Q: What does a binding site ask for when greasy grooves run between helices and charged side chains of both signs line their edges? The target here is dephospho-CoA kinase from an Omnitrophica bacterium, and the binder is a 63-residue minibinder.
Target sequence: MKKKIIIGITGGLATGKTTVADMFAGRGAVKIDADEIAHGLLKEDGEIRRKVIDIFGDDILTDGGIDRRKLAGKVFFDREKMDSLCRVLHPAIIRSVKEQAGRIPERIVVVDAPLLVETRLHDYVDIVVVVTAGEKTQLRRATDRGISEEEAGNIIDKQMPLPEKAKFADYIIDSDMDMRAVKEGVDRIWKKI
Starting binder: MPSPEEIEKREEELKKYKQQFDFALWILGGVDDNINEDDYPFLKEASKYYDEFMKKKELFLKI

A model of the two together, with the target as the first chain:
């Protein structure tokens, strides 16, 4: 039997990361959404919830549950509490990804993770794919979704730069290219695994 | 005139601010492609704080 392979896919605002992940899934990979795992831990994991409430207090709660909007505000204004949250949440995300991948019978698993590098989840996958786009393309795609050009620019400016993120890549897929070329890039990676 | 130590401190704080913004955004929607109008007031507040920091940095470096 061939060894199980976990592909981590990441990118930036409107680079087409999820589209590429779906292309791998269309070829038979099973997709894991790392953001759904993180949000599920905050919502449903009793131990994670207790630890998070211990860090931030009760004022991040709405109707007895962690309010992600309130939590995000606290994180933005308090670096020490952000670091404490990361120490709780990142290992739990990594563990959940590994457990879910281990339960999946399919040989190839794709982890769709916008913060793959930032959370160090990239150290726990076999292949890192970074999906890139030029800033003009990112802005156009983001504005097509209803984000103003100014706010899209602000988000892009504050994210890890794509060239820096690409240093972690085993493969780079340039989504500025036409869809056929993007699909061919996915096929080349698929043939090698 | 800012010292090399003062410049390095401001650049380190800018990096920390960007990391906090990126992580806060991730908590809100999870993926870069999923930002919506409900998150917009928070993003404006974060951007305002960032812009004020950059203005102080520019004045500091010009002097």
């Amino acid at each position: 039997m061939k060894k199980k392979i976990i592909i981590g896919i990441t990118g930036g605002l409107a680079t087409g990361k999820t589209t590429v992940a779906d292309m791998f899934a269309g070829r038979g990979a099973v997709k894991i959404d790392a953001d759904e795992i993180a949000h599920g831990l905050l919502k449903e994991d009793g131990e994670i919830r207790r630890k998070v409430i211990d860090i931030f207090g009760d004022d991040i709660l709405t109707d007895g549950g962690i309010d992600r909007r309130k939590l995000a505000g606290k994180v933005f204004f308090d670096r020490e509490k952000m670091d404490s949250l990361c120490r709780v949440l990142h290992p739990a995300i990594i563990r959940s990804v590994k457990e879910q991948a281990g339960r999946i019978p399919e040989r190839i698993v794709v982890v769709d993770a916008p913060l793959l590098v930032e959370t160090r989840l990239h150290d726990y996958v076999d292949i890192v794919v970074v999906v890139t786009a030029g800033e003009k393309t990112q802005l156009r795609r983001a504005t097509d979704r209803g984000i103003s050009e100014e706010e899209a620019g602000n988000i892009i400016d504050k994210q890890m730069p794509l060239p820096e993120k690409a240093k972690f890549a085993d493969y780079i897929i340039d989504s500025d290219m036409d869809m056929r070329a993007v699909k061919e890039g996915v096929d080349r990676i698929w043939k090698k695994i | 005139m800012p010292s090399p130590e003062e410049i390095e401190k401001r650049e380190e704080e800018l990096k920390k601010y960007k990391q906090q913004f990126d992580f806060a955004l991730w908590i809100l929607g999870g993926v870069d492609d999923n930002i919506n109008e409900d998150d917009y007031p928070f993003l404006k507040e974060a951007s305002k704080y960032y812009d004020e920091f950059m203005k102080k940095k520019e004045l500091f470096l010009k002097i």

A: It asks for two things at once: nonpolar side chains that fill the grooves, and polar or charged ones that match the rim. The target's L71, A72, V75 and F76 form one greasy stretch and C86, L89 and I93 another, while R68, R69, R79 and K158 bring positive charge and D83, E118 and E151 negative. Structures and outcomes alike are computed: each effect is judged from a modelled complex and its interface scores, not from a measurement.

Q: Trial 1 makes Q20K+D22S on the binder's first helix. What do the old residues do?

A: Q20 hydrogen-bonds to the backbone of V75 and F76 and lies against R79 and M82. D22 sits by Q159, with its negative charge uncomfortably close to E118. The pair is predicted to boost binding, so both substitutions enter the parent. K20 now forms a salt bridge with D83, and S22 hydrogen-bonds to E118. Better charge matching is the likely reason, though the whole pose shifts and the two effects can't be separated.

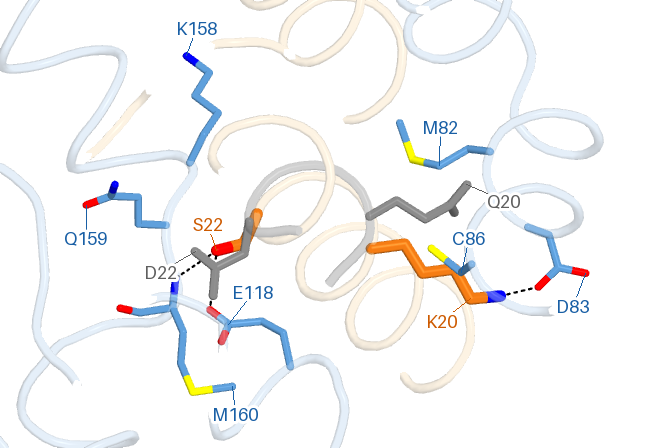
Q20K+D22S beside target residues M82, D83, C86, E118 and Q159, with the old side chains gray, the new ones orange and the target's blue. Dashes in these pictures mark polar contacts in a single prediction; the discussion ignores those that don't recur across predictions.

Q: Trial 2 is K20A+A24K. What is at stake?

A: K20 holds its salt bridge with D83 and touches M82 and C86; A24, one turn along, rests on F76. Together the substitutions are predicted to be severely harmful, and the parent stands. The model no longer settles on a reliable arrangement, so there are no new contacts to read. Losing the charge pair and placing a long, charged chain against F76 could both contribute.

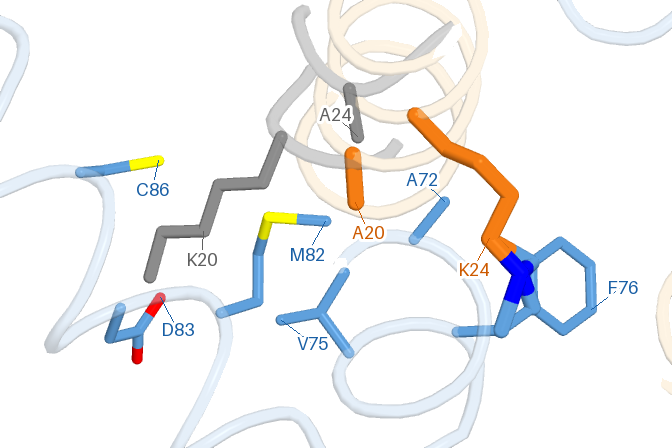
K20A+A24K near target residues A72, F76, M82 and D83.

Q: Trial 3 pairs F23L, on the first helix, with D32G, in the loop between the helices.

A: F23 reaches into the groove of C86, L89, H90, I93 and L115, and also touches E118 and T119. D32 lies near the target's D35, like charge facing like. Binding is predicted to diminish sharply, so neither substitution is kept. Again no dependable pose emerges. Leucine is smaller than phenylalanine and may underfill the groove, but a flexible glycine in the loop could matter too.

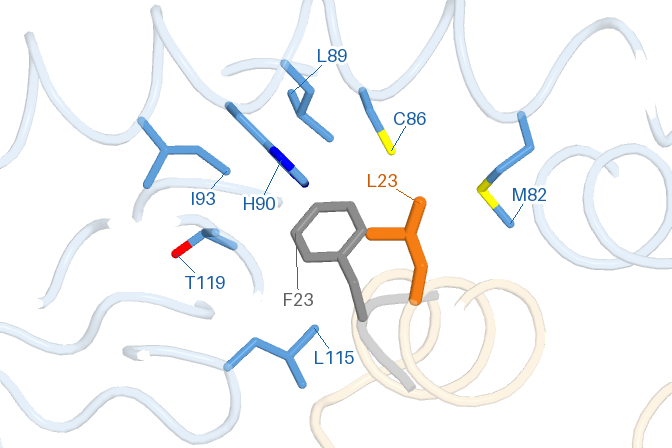
F23L in the groove lined by target residues C86, L89, H90, I93 and L115.

Q: Trial 4 combines I27V on the first helix with S47F on the second.

A: I27 touches A38 and L115, and its backbone hydrogen-bonds to H39. S47 has only slight contact with N154 and K158. This pair is predicted to be helpful and joins the parent. V27 keeps A38 but loses L115 and the bond to H39, whereas F47 lies across N154, I155 and K158. The new aromatic surface is the likelier source of the gain, though the trial doesn't isolate it.

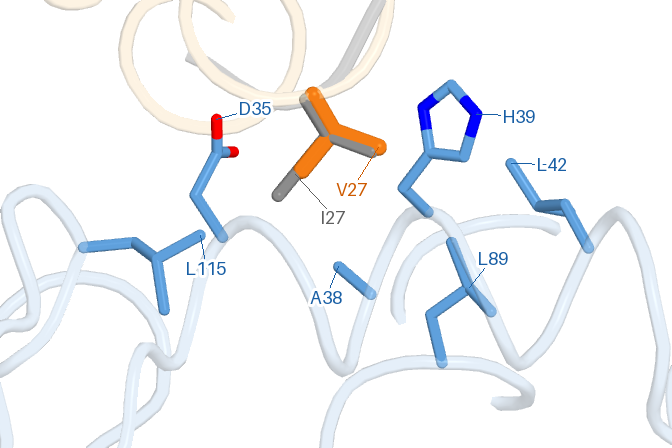
I27V near target residues A38, H39 and L115.

Q: Trial 5 brings back F23L, now with Y40L on the second helix.

A: F23 still fills the same groove, and Y40 touches I147 and E151. The combination is predicted to diminish binding, by a plain margin, and is dropped. L23 keeps only C86 and H90, while L40 keeps E151 but not I147. The shrunken contact at position 23 probably costs something, as leucine is too small to replace the ring.

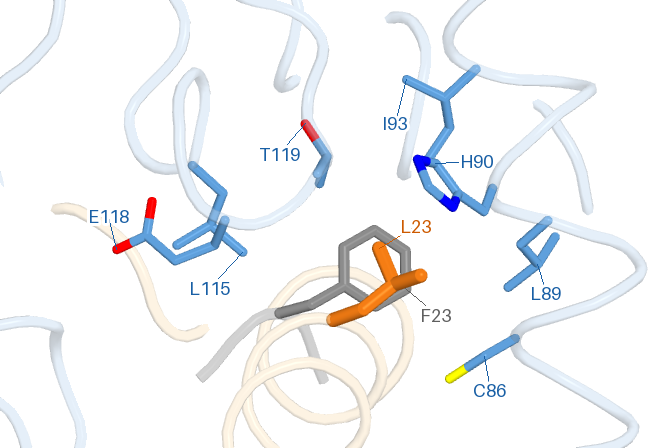
F23L near target residues C86, L89, H90, I93 and L115.

Q: Trial 6 is Y17R+L25A, both on the first helix.

A: Y17 lies against R79 and M82, and L25 against F76 and K158. The pair is predicted to be severely harmful, so the parent is unchanged, and the modelled complex loses any reliable pose. Arginine brings a positive charge towards R79, and alanine gives up most of L25's greasy surface; either could hurt.

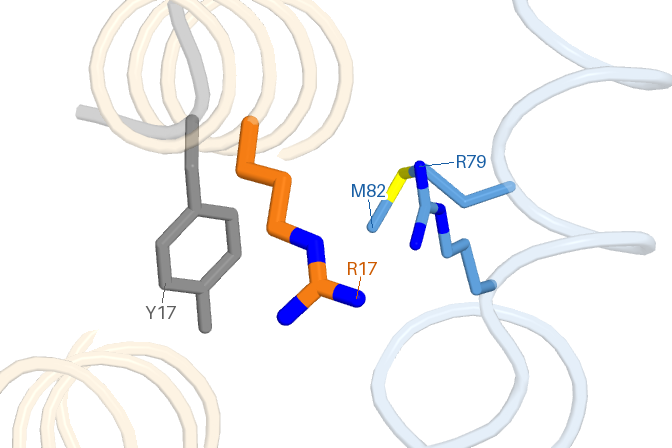
Y17R beside target residues R79 and M82.

Q: Trial 7 makes the opposite change in size at position 25: L25Y, with Y50Q on the second helix.

A: L25 still touches F76 and K158, and Y50 also rests on K158. Binding is predicted to fall steeply, and both substitutions are discarded. No trustworthy pose remains. Tyrosine may be too bulky for position 25, but Y50Q also removes an aromatic ring from K158, so the blame stays shared.

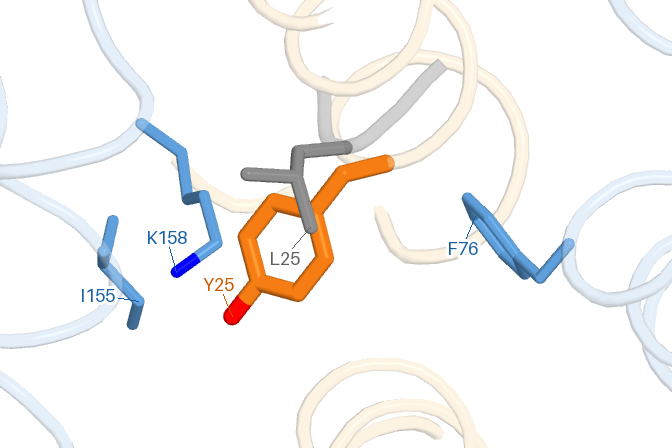
L25Y near target residues F76, I155 and K158.

Q: Trial 8 is K18R+V27I, which restores the original isoleucine.

A: K18 hydrogen-bonds to the backbone of D157, and V27 touches A38. The two are predicted to be harmless, neither raising nor lowering binding, and the parent stays as it is. R18 makes only faint contacts around K158, while I27 regains H39. Valine and isoleucine differ little in size, which fits the small effect.

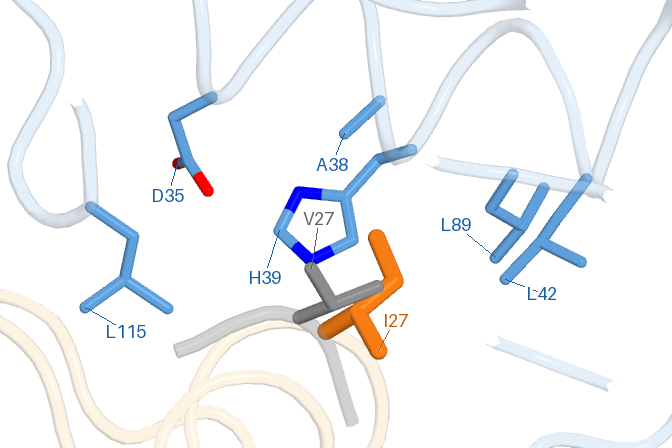
V27I near target residues A38, H39 and L115.

Q: Trial 9 tries K18R again, this time with L25M.

A: K18 has the same bond to the backbone of D157, and L25 the same contacts with F76 and K158. This version is predicted to be helpful, and both substitutions are carried forward. R18 now lies along K158, and M25 touches exactly what L25 did. Elsewhere, the binder's K15 pairs with E164 and W26 hydrogen-bonds to D35, but S22 loses E118. The contacts don't show which substitution matters.

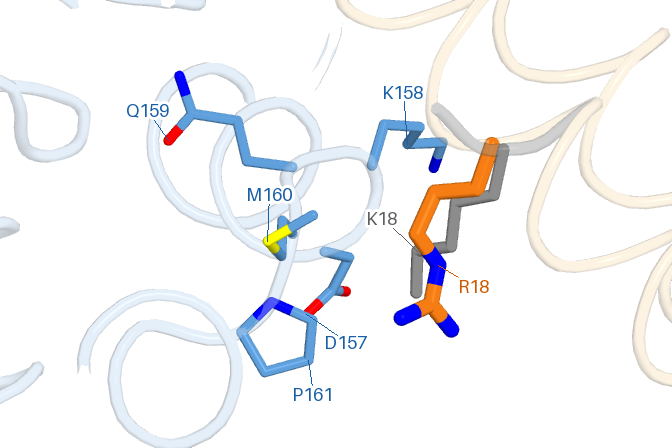
K18R near target residues D157, K158 and Q159.

Q: Trial 10 is Q19L on the first helix and G30D in the loop.

A: Q19 lies against E118 and M160; G30 comes only faintly near R68. Binding is predicted to diminish greatly, so the parent holds. L19 touches the same two residues, and D30 finds no lasting partner. A greasy side chain suits charged E118 less well than a polar one, but replacing the loop glycine may be just as costly.

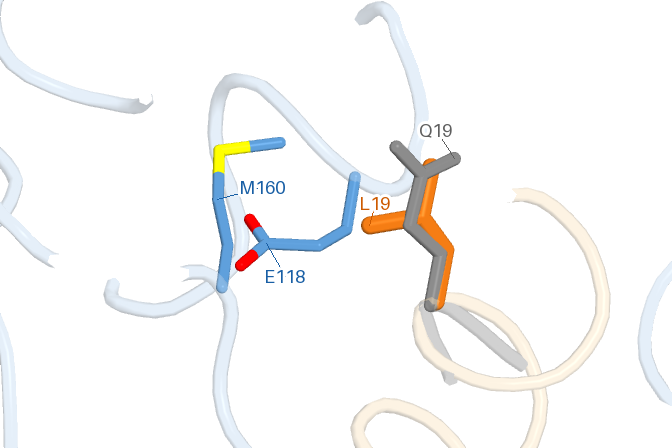
Q19L beside target residues E118 and M160.

Q: Trial 11 returns to position 25 with M25W, plus Y49H on the second helix.

A: M25 touches F76 and K158, and Y49 touches F77. The pair is predicted to be severely harmful and goes no further. W25 trades K158 for I155, and H49 keeps F77. Several loop contacts vanish as well, including the one between D33 and R145. Tryptophan's bulk is a plausible cause, not a proven one.

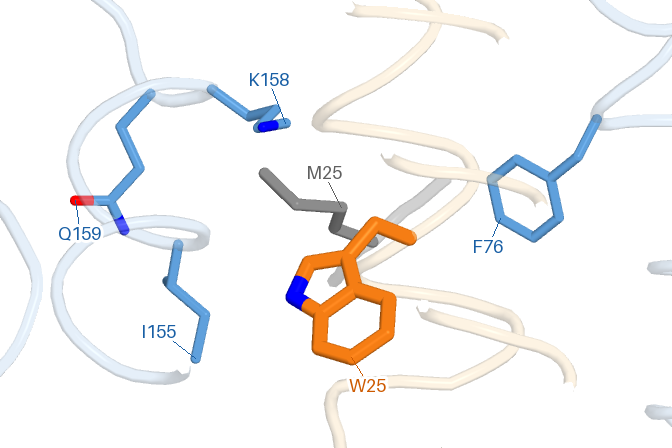
M25W near target residues F76, I155 and K158.

Q: Trial 12 stays in the loop: D32T+N34L.

A: D32 forms a salt bridge with K17 and touches P114, despite sitting near the like-charged D35. N34 has slight contact with R145. Together they are predicted to be harmful, and the parent remains. T32 keeps P114 but not K17, and L34 lies against R145. The lost charge pair with K17 is the likeliest cost.

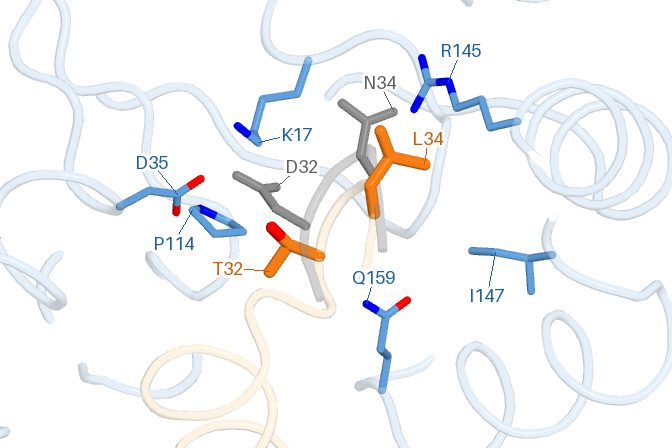
D32T+N34L near target residues K17, D35, P114 and R145.

Q: Trial 13 is R18K+L28K, with lysine returning at position 18.

A: R18 lies along K158. L28 is buried among L71, A72, V75 and L85, touches R68 and bonds to it through its backbone. The pair is predicted to cut binding heavily, and the parent is kept. No dependable pose survives. Since earlier parents carry K18, the likelier culprit is L28K, which puts a charge into a greasy pocket.

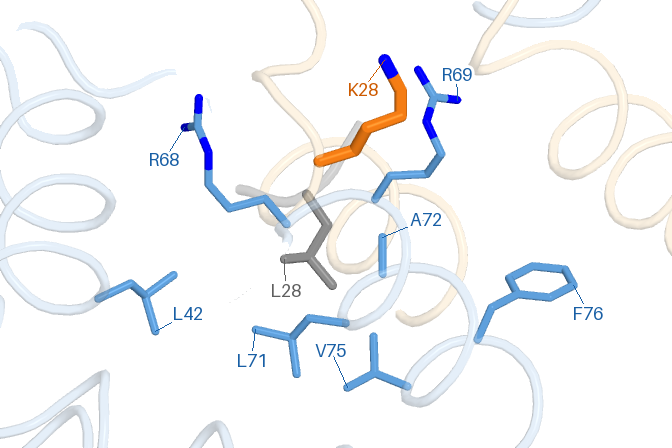
L28K near target residues R68, L71, A72 and V75.

Q: Trial 14 is R18F, with D33I in the loop.

A: R18 again lies along K158. D33 hydrogen-bonds to T18, and its backbone bonds to R145. This combination is predicted to be severely harmful, so nothing changes in the parent. The model again fails to settle. Isoleucine's side chain can't hydrogen-bond to T18, which may explain much of the loss, though R18F isn't cleared.

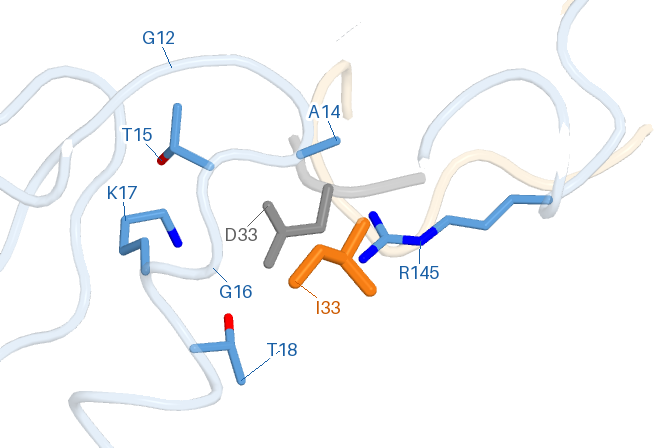
D33I near target residues A14, G16, K17, T18 and R145.

Q: Trial 15 puts Y40L with F42M, both on the second helix.

A: Y40 touches E151, while F42 covers R69, A72, G73, F76 and F77. The pair is predicted to boost binding, and both substitutions enter the parent. L40 still touches E151, and M42 keeps only A72 and F76. Nearby, the binder's K44 gains a salt bridge with E151. That new charge pair may account for the gain, since the substituted positions gain no contacts themselves.

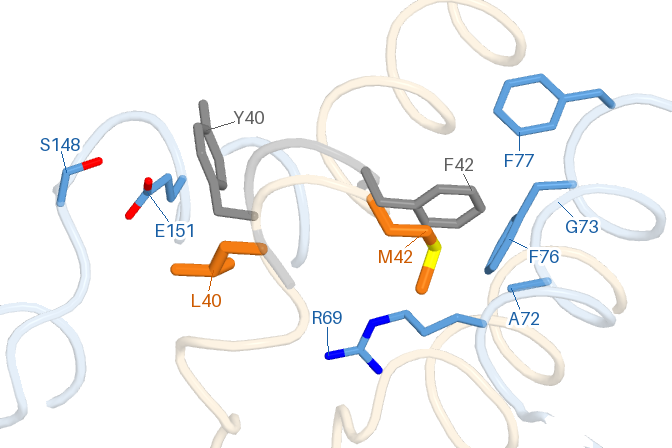
Y40L+F42M near target residues R69, A72, F76, F77 and E151.

Q: Trial 16 is D38E+F53Y, on the same helix.

A: D38 bonds to R69 through its backbone, and F53 lies against R79. Binding is predicted to stay level, so the substitutions are harmless but not adopted. Both contacts persist. Each swap preserves the main character of the side chain, acidic in one case and aromatic in the other.

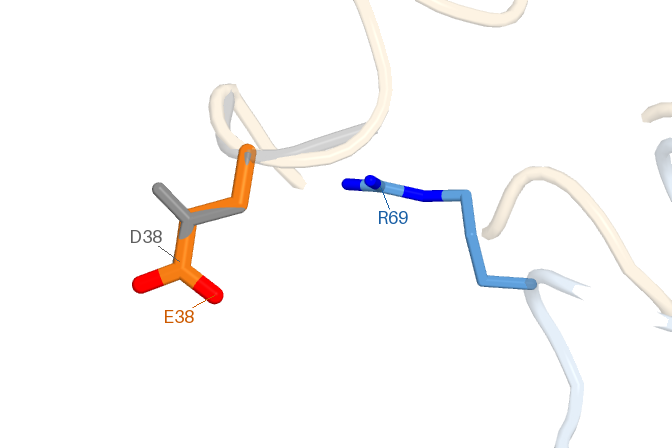
D38E beside target residue R69.

Q: Trial 17 is M25I+E45Q.

A: M25 touches F76 and K158, and E45 touches F77. The pair is predicted to be harmful, to a plain degree, and the parent stands. I25 and Q45 keep those contacts, but W26 loses A38 and I93. Isoleucine is stiffer and branched, so it may fit less well than methionine, though E45Q can't be excluded.

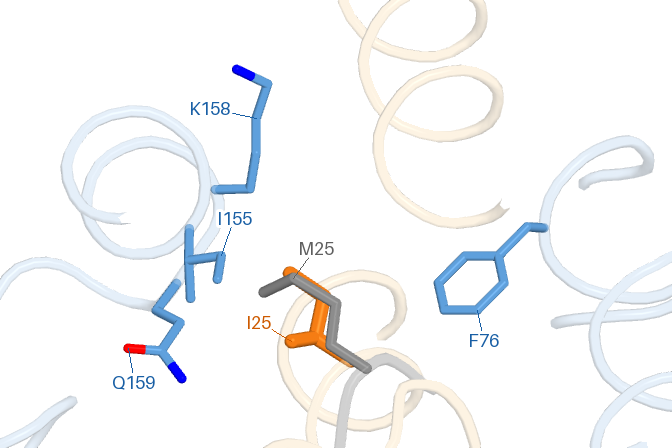
M25I near target residues F76, I155 and K158.

Q: Trial 18 is L43F+A46P, also on the second helix.

A: L43 has slight contact with F76, and A46 rests on F76 too. The result is predicted to be harmless, with no real change, and the parent is retained. F43 makes firmer contact with F76, and P46 touches both F76 and F77. K44 loses its contact with E151, so gains and losses may cancel.

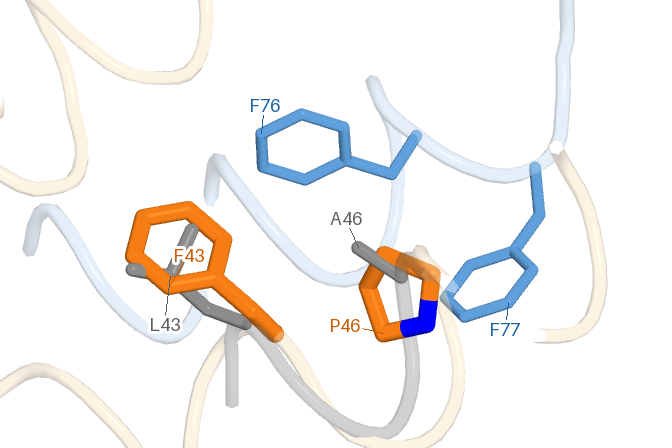
L43F+A46P near target residues F76 and F77.

Q: Which design finishes best?

A: The parent from trial 15, which is predicted to bind far better than the start. It carries K18R, Q20K, D22S, L25M, I27V, Y40L, F42M and S47F.
Final binder: MPSPEEIEKREEELKKYRQKFSFAMWVLGGVDDNINEDDLPMLKEAFKYYDEFMKKKELFLKI

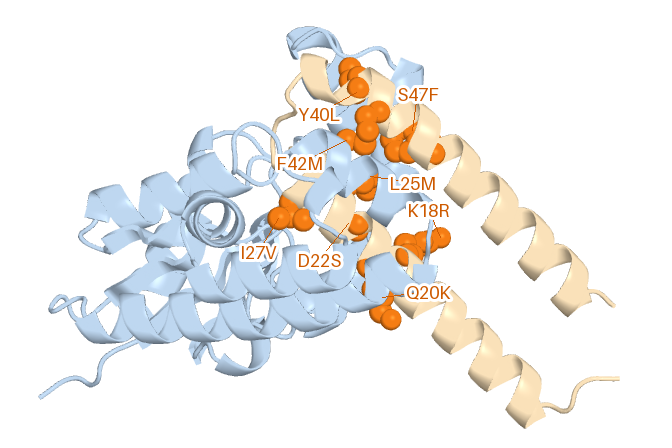
The whole final complex, with the target pale blue, the binder pale orange and the side chains that differ from the start shown as orange spheres.

Q: So what does this target want from a binder?

A: The predictions favor a first helix that carries most of the greasy contact. Position 23 wants a full aromatic ring for the groove at C86, L89 and I93; leucine accompanies a loss both times. Position 28 wants a nonpolar side chain among L71, A72 and V75, and W26 fills the space by A38 and I93. Position 25 favors a slim, flexible chain: methionine does best, while alanine, isoleucine, tyrosine and tryptophan all appear in losing pairs. Position 27 accepts valine or isoleucine.

Around that core, charge should match. K20 suits D83, D39 suits R68 and R69, and K44 suits E151. In the loop, D32 pairs with K17 and D33 hydrogen-bonds around T18, so acidic residues look worth keeping there. On the second helix, F47 adds useful cover over I155 and K158, and position 40 tolerates leucine.

What to avoid is charge in the greasy pockets, oversized rings at position 25 and loss of the loop's acids. Most of these lessons come from paired substitutions, so they remain predictions to test singly.